Scientist: The target is the addiction module toxin RelE from Gilliamella, possibly just one domain of it. Where does the binder sit?

Colleague: On a surface formed by target strands carrying K2, F4, Q71, R73, M78, L80 and D82, bordered by helical residues including E7, K8, K11 and N76.

Scientist: The target sequence is MKIFGKEKIIKFNKKHPEASRHLNSWVRKVELSTWNNPHDIKNNFNNSYDQLGDSKGVFNVKHNNYRVVVQVRYCNGMVLIDGVYTHSEYDKLRLK

The starting design, a 91-residue minibinder, is DEEIKEEIDEILQEVLEKAYKAAENPDNLEEFEKALRRLVELLKEAKNISKEYVEDIIWVMKGRMDDLPDEVRKVGEKYLEEIEEIKKKVQ

Folding the sequences together gives this model.
Amino acid sequence: MKIFGKEKIIKFNKKHPEASRHLNSWVRKVELSTWNNPHDIKNNFNNSYDQLGDSKGVFNVKHNNYRVVVQVRYCNGMVLIDGVYTHSEYDKLRLK
Amino acid sequence: DEEIKEEIDEILQEVLEKAYKAAENPDNLEEFEKALRRLVELLKEAKNISKEYVEDIIWVMKGRMDDLPDEVRKVGEKYLEEIEEIKKKVQ
Repeated sequence: MKIFGKEKIIKFNKKHPEASRHLNSWVRKVELSTWNNPHDIKNNFNNSYDQLGDSKGVFNVKHNNYRVVVQVRYCNGMVLIDGVYTHSEYDKLRLK
Repeated sequence: DEEIKEEIDEILQEVLEKAYKAAENPDNLEEFEKALRRLVELLKEAKNISKEYVEDIIWVMKGRMDDLPDEVRKVGEKYLEEIEEIKKKVQ
């Protein structure tokens, strides 16, 4: 997959240096992956991926410590990062 | 064709990076606009890209525009309109 919006990970890693190893590892795994549907993501990431909508989903990184919200276009293999959050930040967003 | 598609994907990643940099510091707005012009140039040169591929490029750009300060977003929207016109001409 080709990732768009990696600057959000760079910004998050500056604020949360302890996340850098885990989020950079996530990036490498996604870039090495090929997905045709949400089922392929679940197979690659087991229970650390949840589909939220038609194209939208969330990854849990380092168990539940970090959340990466994405949108996926399968035909051209594109992943757009909407946001990177701590667990508590993500819970606050879901109240909206 | 495959080579130009890879180059388009790379410049699209640069457009998003430069948008972020321009949002942090307006001195970077010129580099953002330069990346956008390059993206449009490549899309005009491409002969065998699909309408769906152009739609996915528009989708990526729109997904980032809403997060940007008005100054940066307005620059991006100008070029997004041009890409929408290119889409109309592609199969």

Colleague: It faces the target with helices 1 and 3. Every structure and every change in binding we discuss is computed, not measured.

Scientist: Start with the binder mutations Y20→L/D56→N. Y20 rests against target E7 and K11. D56 forms a salt bridge with target R73, hydrogen-bonds to N76 and touches M78.

Colleague: The pair outperforms the start in silico and becomes the working design. L20 keeps the contact with E7, while N56 hydrogen-bonds to both R73 and N76 and stays against M78. A neutral amide apparently serves there without a salt bridge. Binder Q13 also shifts its hydrogen bonding from the backbone of target I3 to E7 and the G5 backbone. Either mutation could account for the gain.

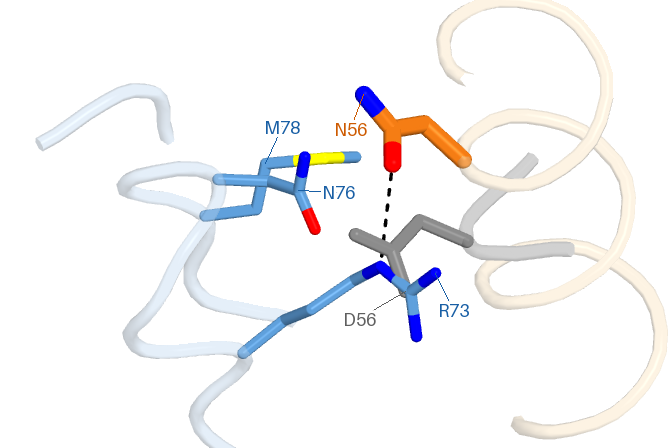
D56→N beside target R73, N76 and M78, with the old side chain in gray, the new one in orange and target residues in blue. In every panel, a dashed line is a polar contact in that particular model; only those that persist from model to model count as bonds in the text.

Scientist: What about L12→F/E52→L? L12 lies against target F4, and E52 now hydrogen-bonds to target N76.

Colleague: That design ranks far worse. F12 still meets F4, but L52 cannot hydrogen-bond through its side chain and touches target C75 instead. Binder Q13 loses its bonds too. The bigger ring may displace helix 1, or the missing bond to N76 may be the cost.

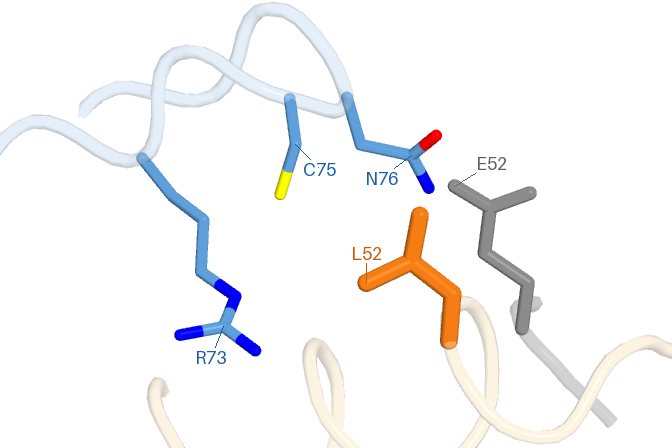
E52→L with target R73, C75 and N76.

Scientist: And W59→V/G63→Q? W59 spreads across target Q71, V72, R73, M78 and L80, while G63 only grazes Q71 and L80.

Colleague: It is expected to be a much weaker binder. V59 reaches only R73. Q63 adds hydrogen bonds to target Q71 and D82, but these probably cannot replace the broad surface the tryptophan ring covers.

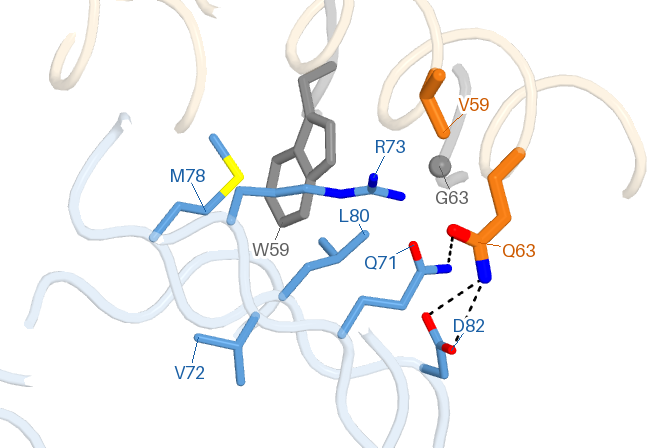
W59→V/G63→Q with target Q71, V72, R73, M78, L80 and D82.

Scientist: Take L12→Y/E24→F. L12 contacts target F4, and E24 makes a salt bridge with target K11.

Colleague: The predicted effect is strongly negative. The binder has no reliable placement, so there are no new contacts to read. Crowding beside F4 and loss of the charge pair are both plausible causes.

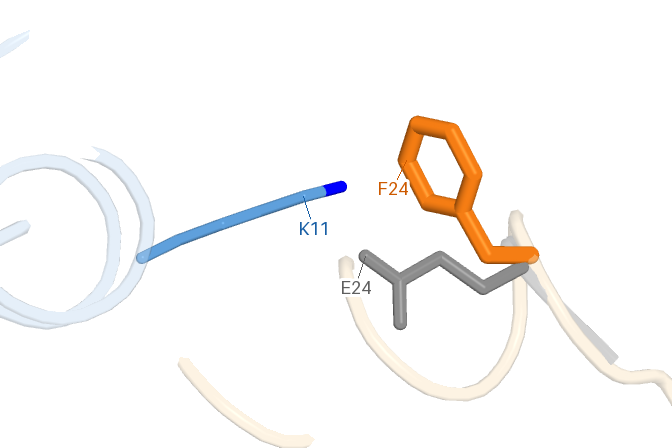
E24→F near target K11, with the variant overlaid on the earlier design's pose.

Scientist: How does E17→D/D67→M fare? E17 touches target E7, and D67 sits near target D82, another acid.

Colleague: It is predicted to bind better and is our new working design. M67 lies against D82, replacing a likely repulsion with a neutral contact. D17 has its negative charge close to E7, which hardly looks helpful, so I suspect the methionine, though the two aren't tested apart.

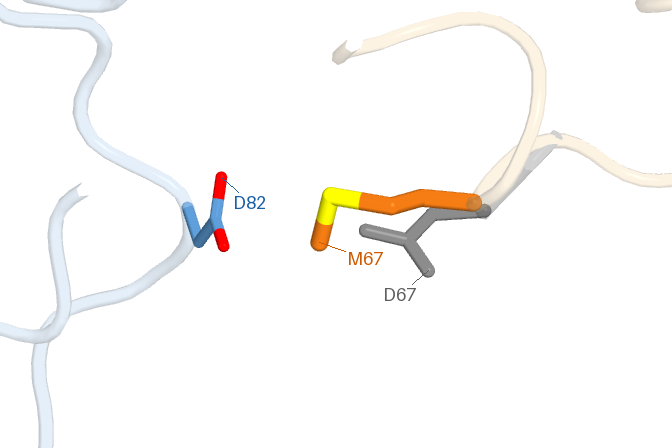
D67→M next to target D82.

Scientist: Consider D9→Y/P26→E. D9 touches target K2 and F4 and forms a salt bridge with K2. P26, in helix 2, has no lasting target contact.

Colleague: The ranking is about the same, so the working design stays. Y9 touches both K2 and F4, and E26 remains off the interface. The ring's packing may make up for the lost salt bridge.

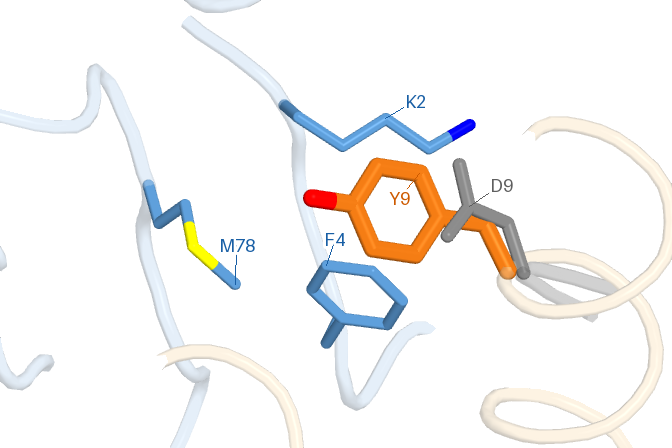
D9→Y with target K2, F4 and M78.

Scientist: Now L12→I/N56→A/G63→Y/M67→H. On the target, L12 meets F4, N56 bonds to R73 and N76, G63 skims Q71 and L80, and M67 touches D82.

Colleague: This one underperforms in silico. I12 keeps F4 and Y63 leans on Q71. A56 still touches R73, N76 and M78 but gives up the hydrogen bonds, and H67 has no stable partner. Binder E52 also loses its bond to N76, and D9 its salt bridge. The thinner polar network may explain it, but no single mutation can be blamed.

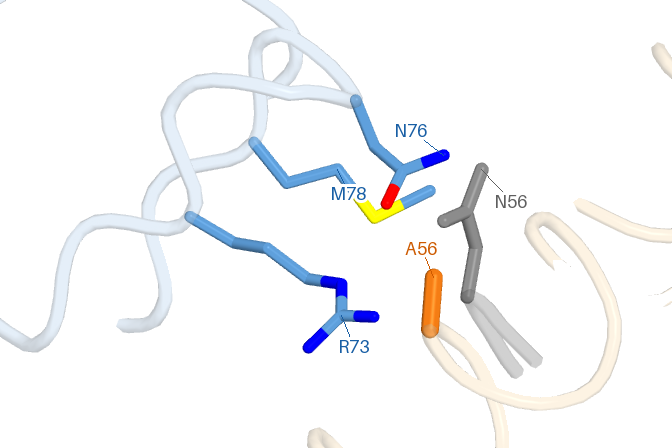
N56→A with target R73, N76 and M78.

Scientist: What happens with E55→D/E82→K? E55 just brushes target R73, and the binder's E82, in helix 4, makes no regular target contact.

Colleague: The predicted effect is neutral, and neither is kept. D55 brushes R73 much as before and K82 stays clear of the target, so the interface has little reason to change.

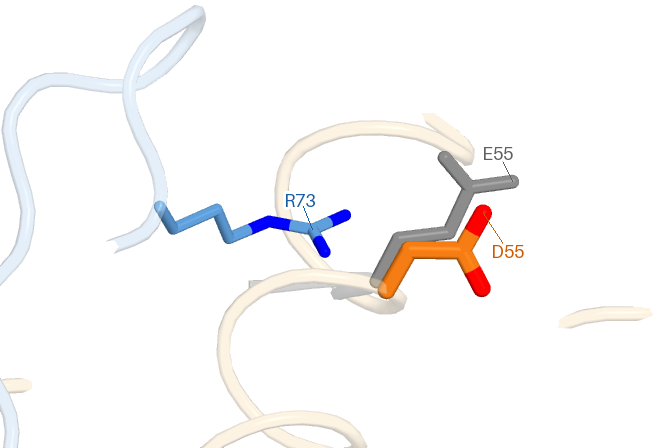
E55→D near target R73.

Scientist: And L12→W/E55→T, where L12 sits on target F4 and E55 is at the fringe of target R73?

Colleague: It is predicted to bind far worse, with no dependable bound arrangement. Position 55 is peripheral and tolerates aspartate, so the tryptophan is the likelier cause, though threonine isn't cleared. All three designs with an aromatic at 12 fall sharply, suggesting limited room beside F4.

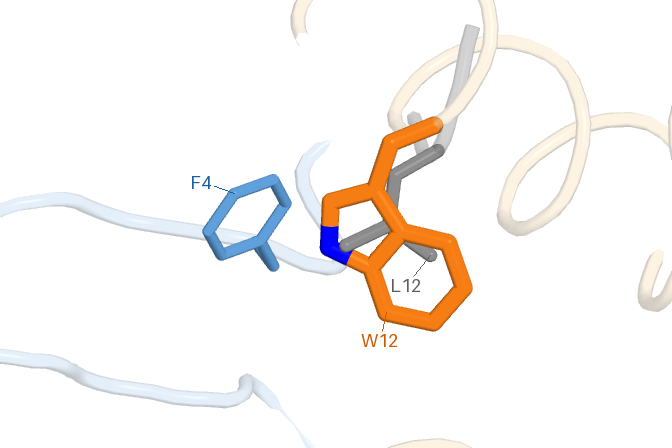
L12→W beside target F4, with the variant superimposed on the earlier design's pose.

Scientist: Next is A23→S/K51→R/D66→P/I86→V. None of those binder residues holds a contact with the target.

Colleague: The design ranks better, and all four mutations enter the working design. The new side chains don't engage the target either, although the backbone of binder G63 gains a hydrogen bond to target Q71. P66 might adjust the nearby backbone, but the contacts don't really explain the gain.

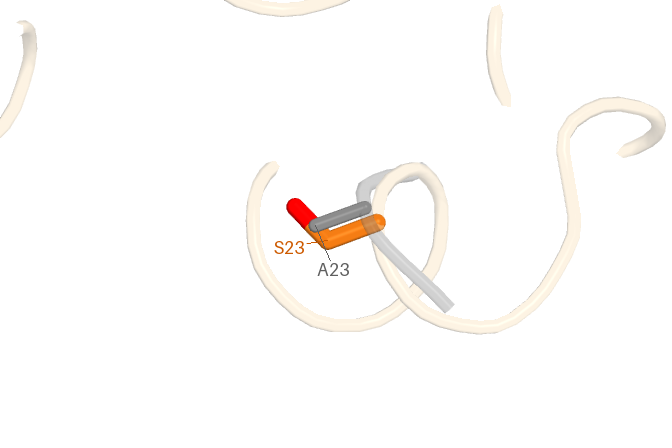
A23→S, with no target residue near enough to draw.

Scientist: What of N28→K/K34→R? Both are in helix 2, without persistent target contacts.

Colleague: Predicted binding is essentially unchanged, so they are left out. K28 and R34 find no target partner, which presumably is why they matter so little.

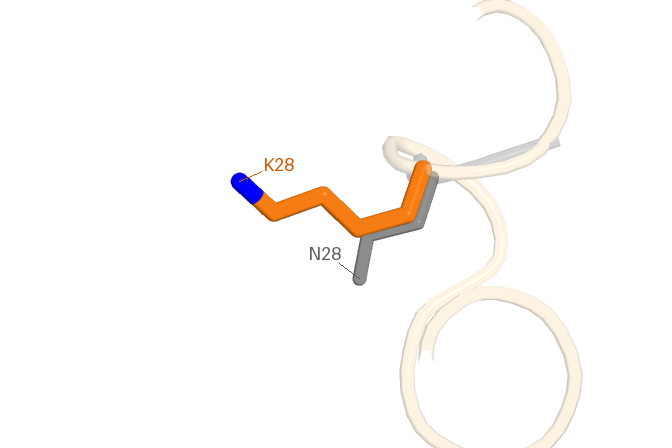
N28→K, with no target residue in drawing range.

Scientist: Suppose we take E3→V/D9→Y. Binder E3 is off the interface, and D9 still pairs with target K2 and touches F4.

Colleague: It ranks level with the working design, which we retain. V3 doesn't engage the target, and Y9 again lies against K2 and F4. That is further evidence that packing can substitute for charge at position 9.

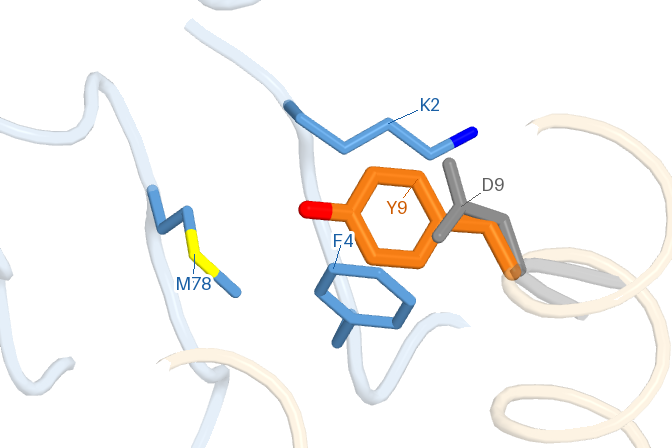
D9→Y alongside target K2, F4 and M78.

Scientist: Then D9→N/L12→V/Q13→R/E52→D? D9 pairs with target K2, L12 touches F4, Q13 bonds to E7 and the G5 backbone, and E52 bonds to N76.

Colleague: This is expected to be a weaker binder. N9 and V12 touch F4, but the contact with K2 is gone. R13 moves to F4 and the backbone of target I3. D52, perhaps too short, no longer holds N76, and binder N56 loses its bond there too. The losses on both helices may add up.

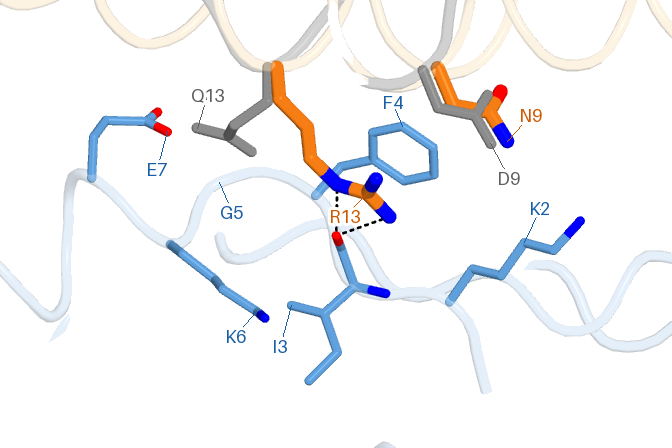
Q13→R and D9→N with target K2, I3, F4, G5, K6 and E7.

Scientist: How about D1→S/D17→Y/K44→R/E55→D? D17 is near the like-charged target E7, E55 grazes target R73, and binder D1 and K44 have no regular partners.

Colleague: In silico it is about even, so nothing carries forward. Y17 rests on E7, and binder Q13 gains a bond to the backbone of target K6. The other three have little or no contact. Removing the like charge brings no evident benefit, so position 17 seems permissive.

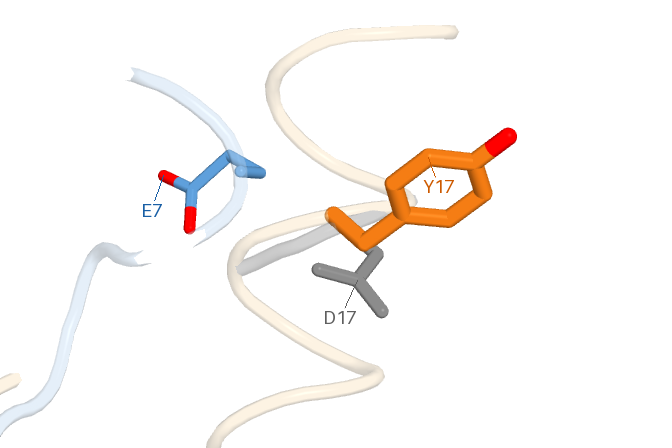
D17→Y beside target E7.

Scientist: Take L16→K/E52→Y. L16 presses against target F4, and E52 hydrogen-bonds to target N76.

Colleague: It underperforms badly in silico, and its position on the target is uncertain. Lysine puts a charge into a hydrophobic contact, where shedding water is probably costly. Tyrosine may also fit poorly beside N76.

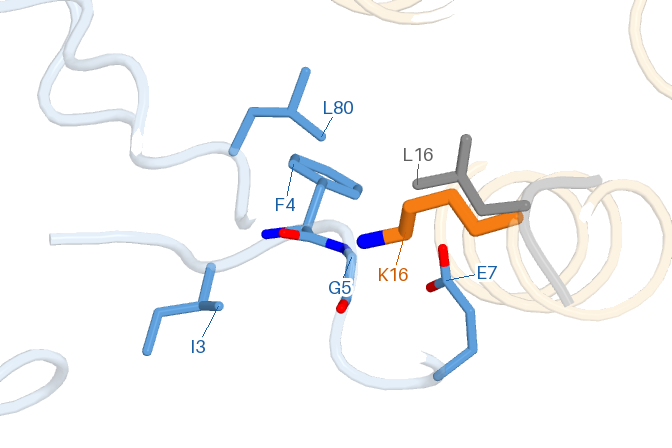
L16→K among target I3, F4, G5, E7 and L80, with the variant placed on the earlier design's pose.

Scientist: And L12→N/E52→Q/N56→G/R64→I? L12 meets target F4, E52 bonds to N76, and N56 to R73 and N76. R64 forms a salt bridge with target E7 and bonds to the I81 backbone, close to the like-charged K8.

Colleague: The predicted effect is negative, and large. N12 sets a polar group against F4, Q52 bonds to the backbone of target C75, and G56 hardly reaches its old partners. I64 touches target L80 but loses both polar links, and binder Q13 lets go of G5 and E7. Glycine may also loosen helix 3, so there are several possible causes.

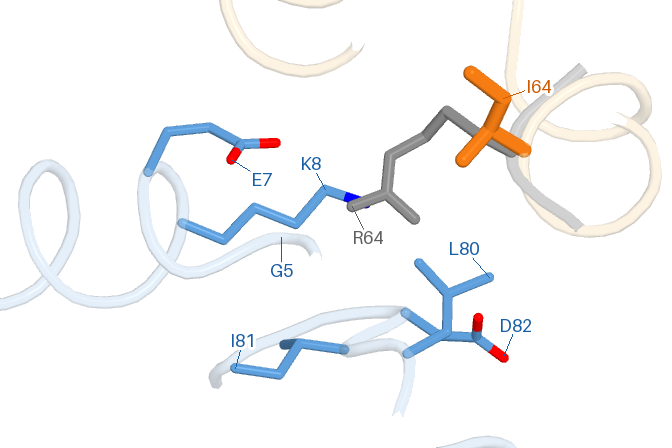
R64→I with target G5, E7, K8, L80, I81 and D82.

Scientist: What about Q13→H/D17→F/N56→Y/W59→Q? Q13 bonds to target G5 and E7, D17 neighbors E7, N56 bonds to R73 and N76, and W59 covers the target strands from Q71 to L80.

Colleague: It ranks far worse, and no trustworthy complex emerges. Both designs that remove W59 drop steeply, consistent with a central role for its ring, though the changes at 13 and 56 could contribute. Position 17 is less suspect, since it accepts tyrosine.

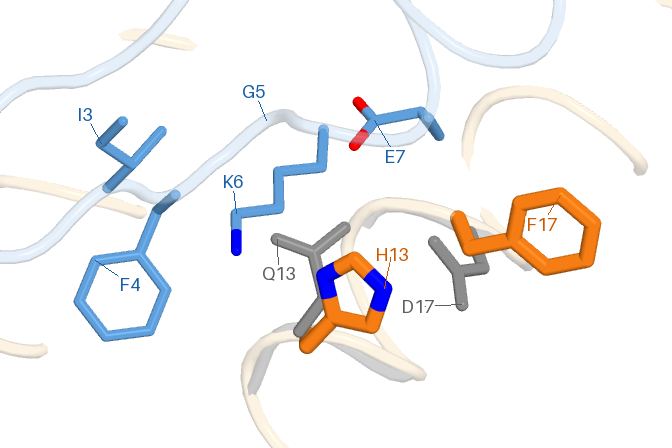
Q13→H and D17→F near target I3, F4, G5, K6 and E7, with the variant mapped onto the earlier design's pose.

Scientist: Which design is best overall?

Colleague: The one combining E17→D/Y20→L/A23→S/K51→R/D56→N/D66→P/D67→M/I86→V. It is predicted to bind far better than the start, with a confidently modelled interface.

Its sequence is DEEIKEEIDEILQEVLDKALKASENPDNLEEFEKALRRLVELLKEAKNISREYVENIIWVMKGRMPMLPDEVRKVGEKYLEEIEEVKKKVQ

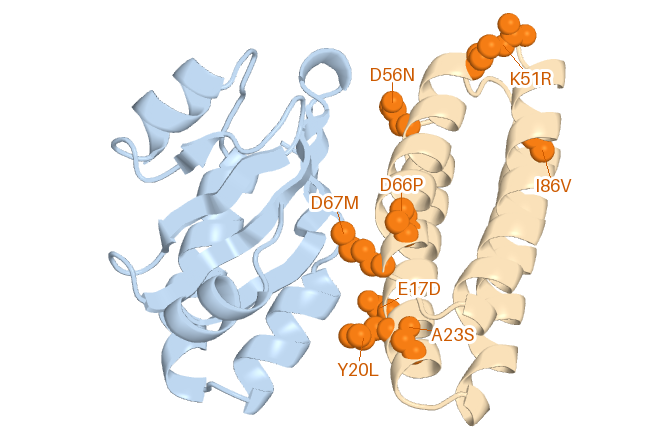
The final complex, with the target in pale blue, the binder in pale orange and side chains that differ from the start as orange spheres.

Scientist: So what does this target want from a binder?

Colleague: The predictions favor two hydrophobic contacts: binder L12, L16 and V60 around target F4, and the broad ring of W59 across the strands by R73, M78 and L80. Around them they favor hydrogen-bonding side chains: Q13 toward target G5 and E7, E52 toward N76, and N56 toward R73 and N76. Binder R64 and E24 supply opposite charges for target E7 and K11, while L20 packs beside those two. A neutral methionine at 67 appears to suit target D82 better than an acid.

Binder positions 9 and 17 accept either aspartate or tyrosine. The predictions argue against replacing L12, especially with an aromatic, charging position 16, shrinking W59, or stripping the hydrogen bonds at 13, 52, 56 and 64. Since every design changes several residues at once, each of these preferences is an inference from the pattern.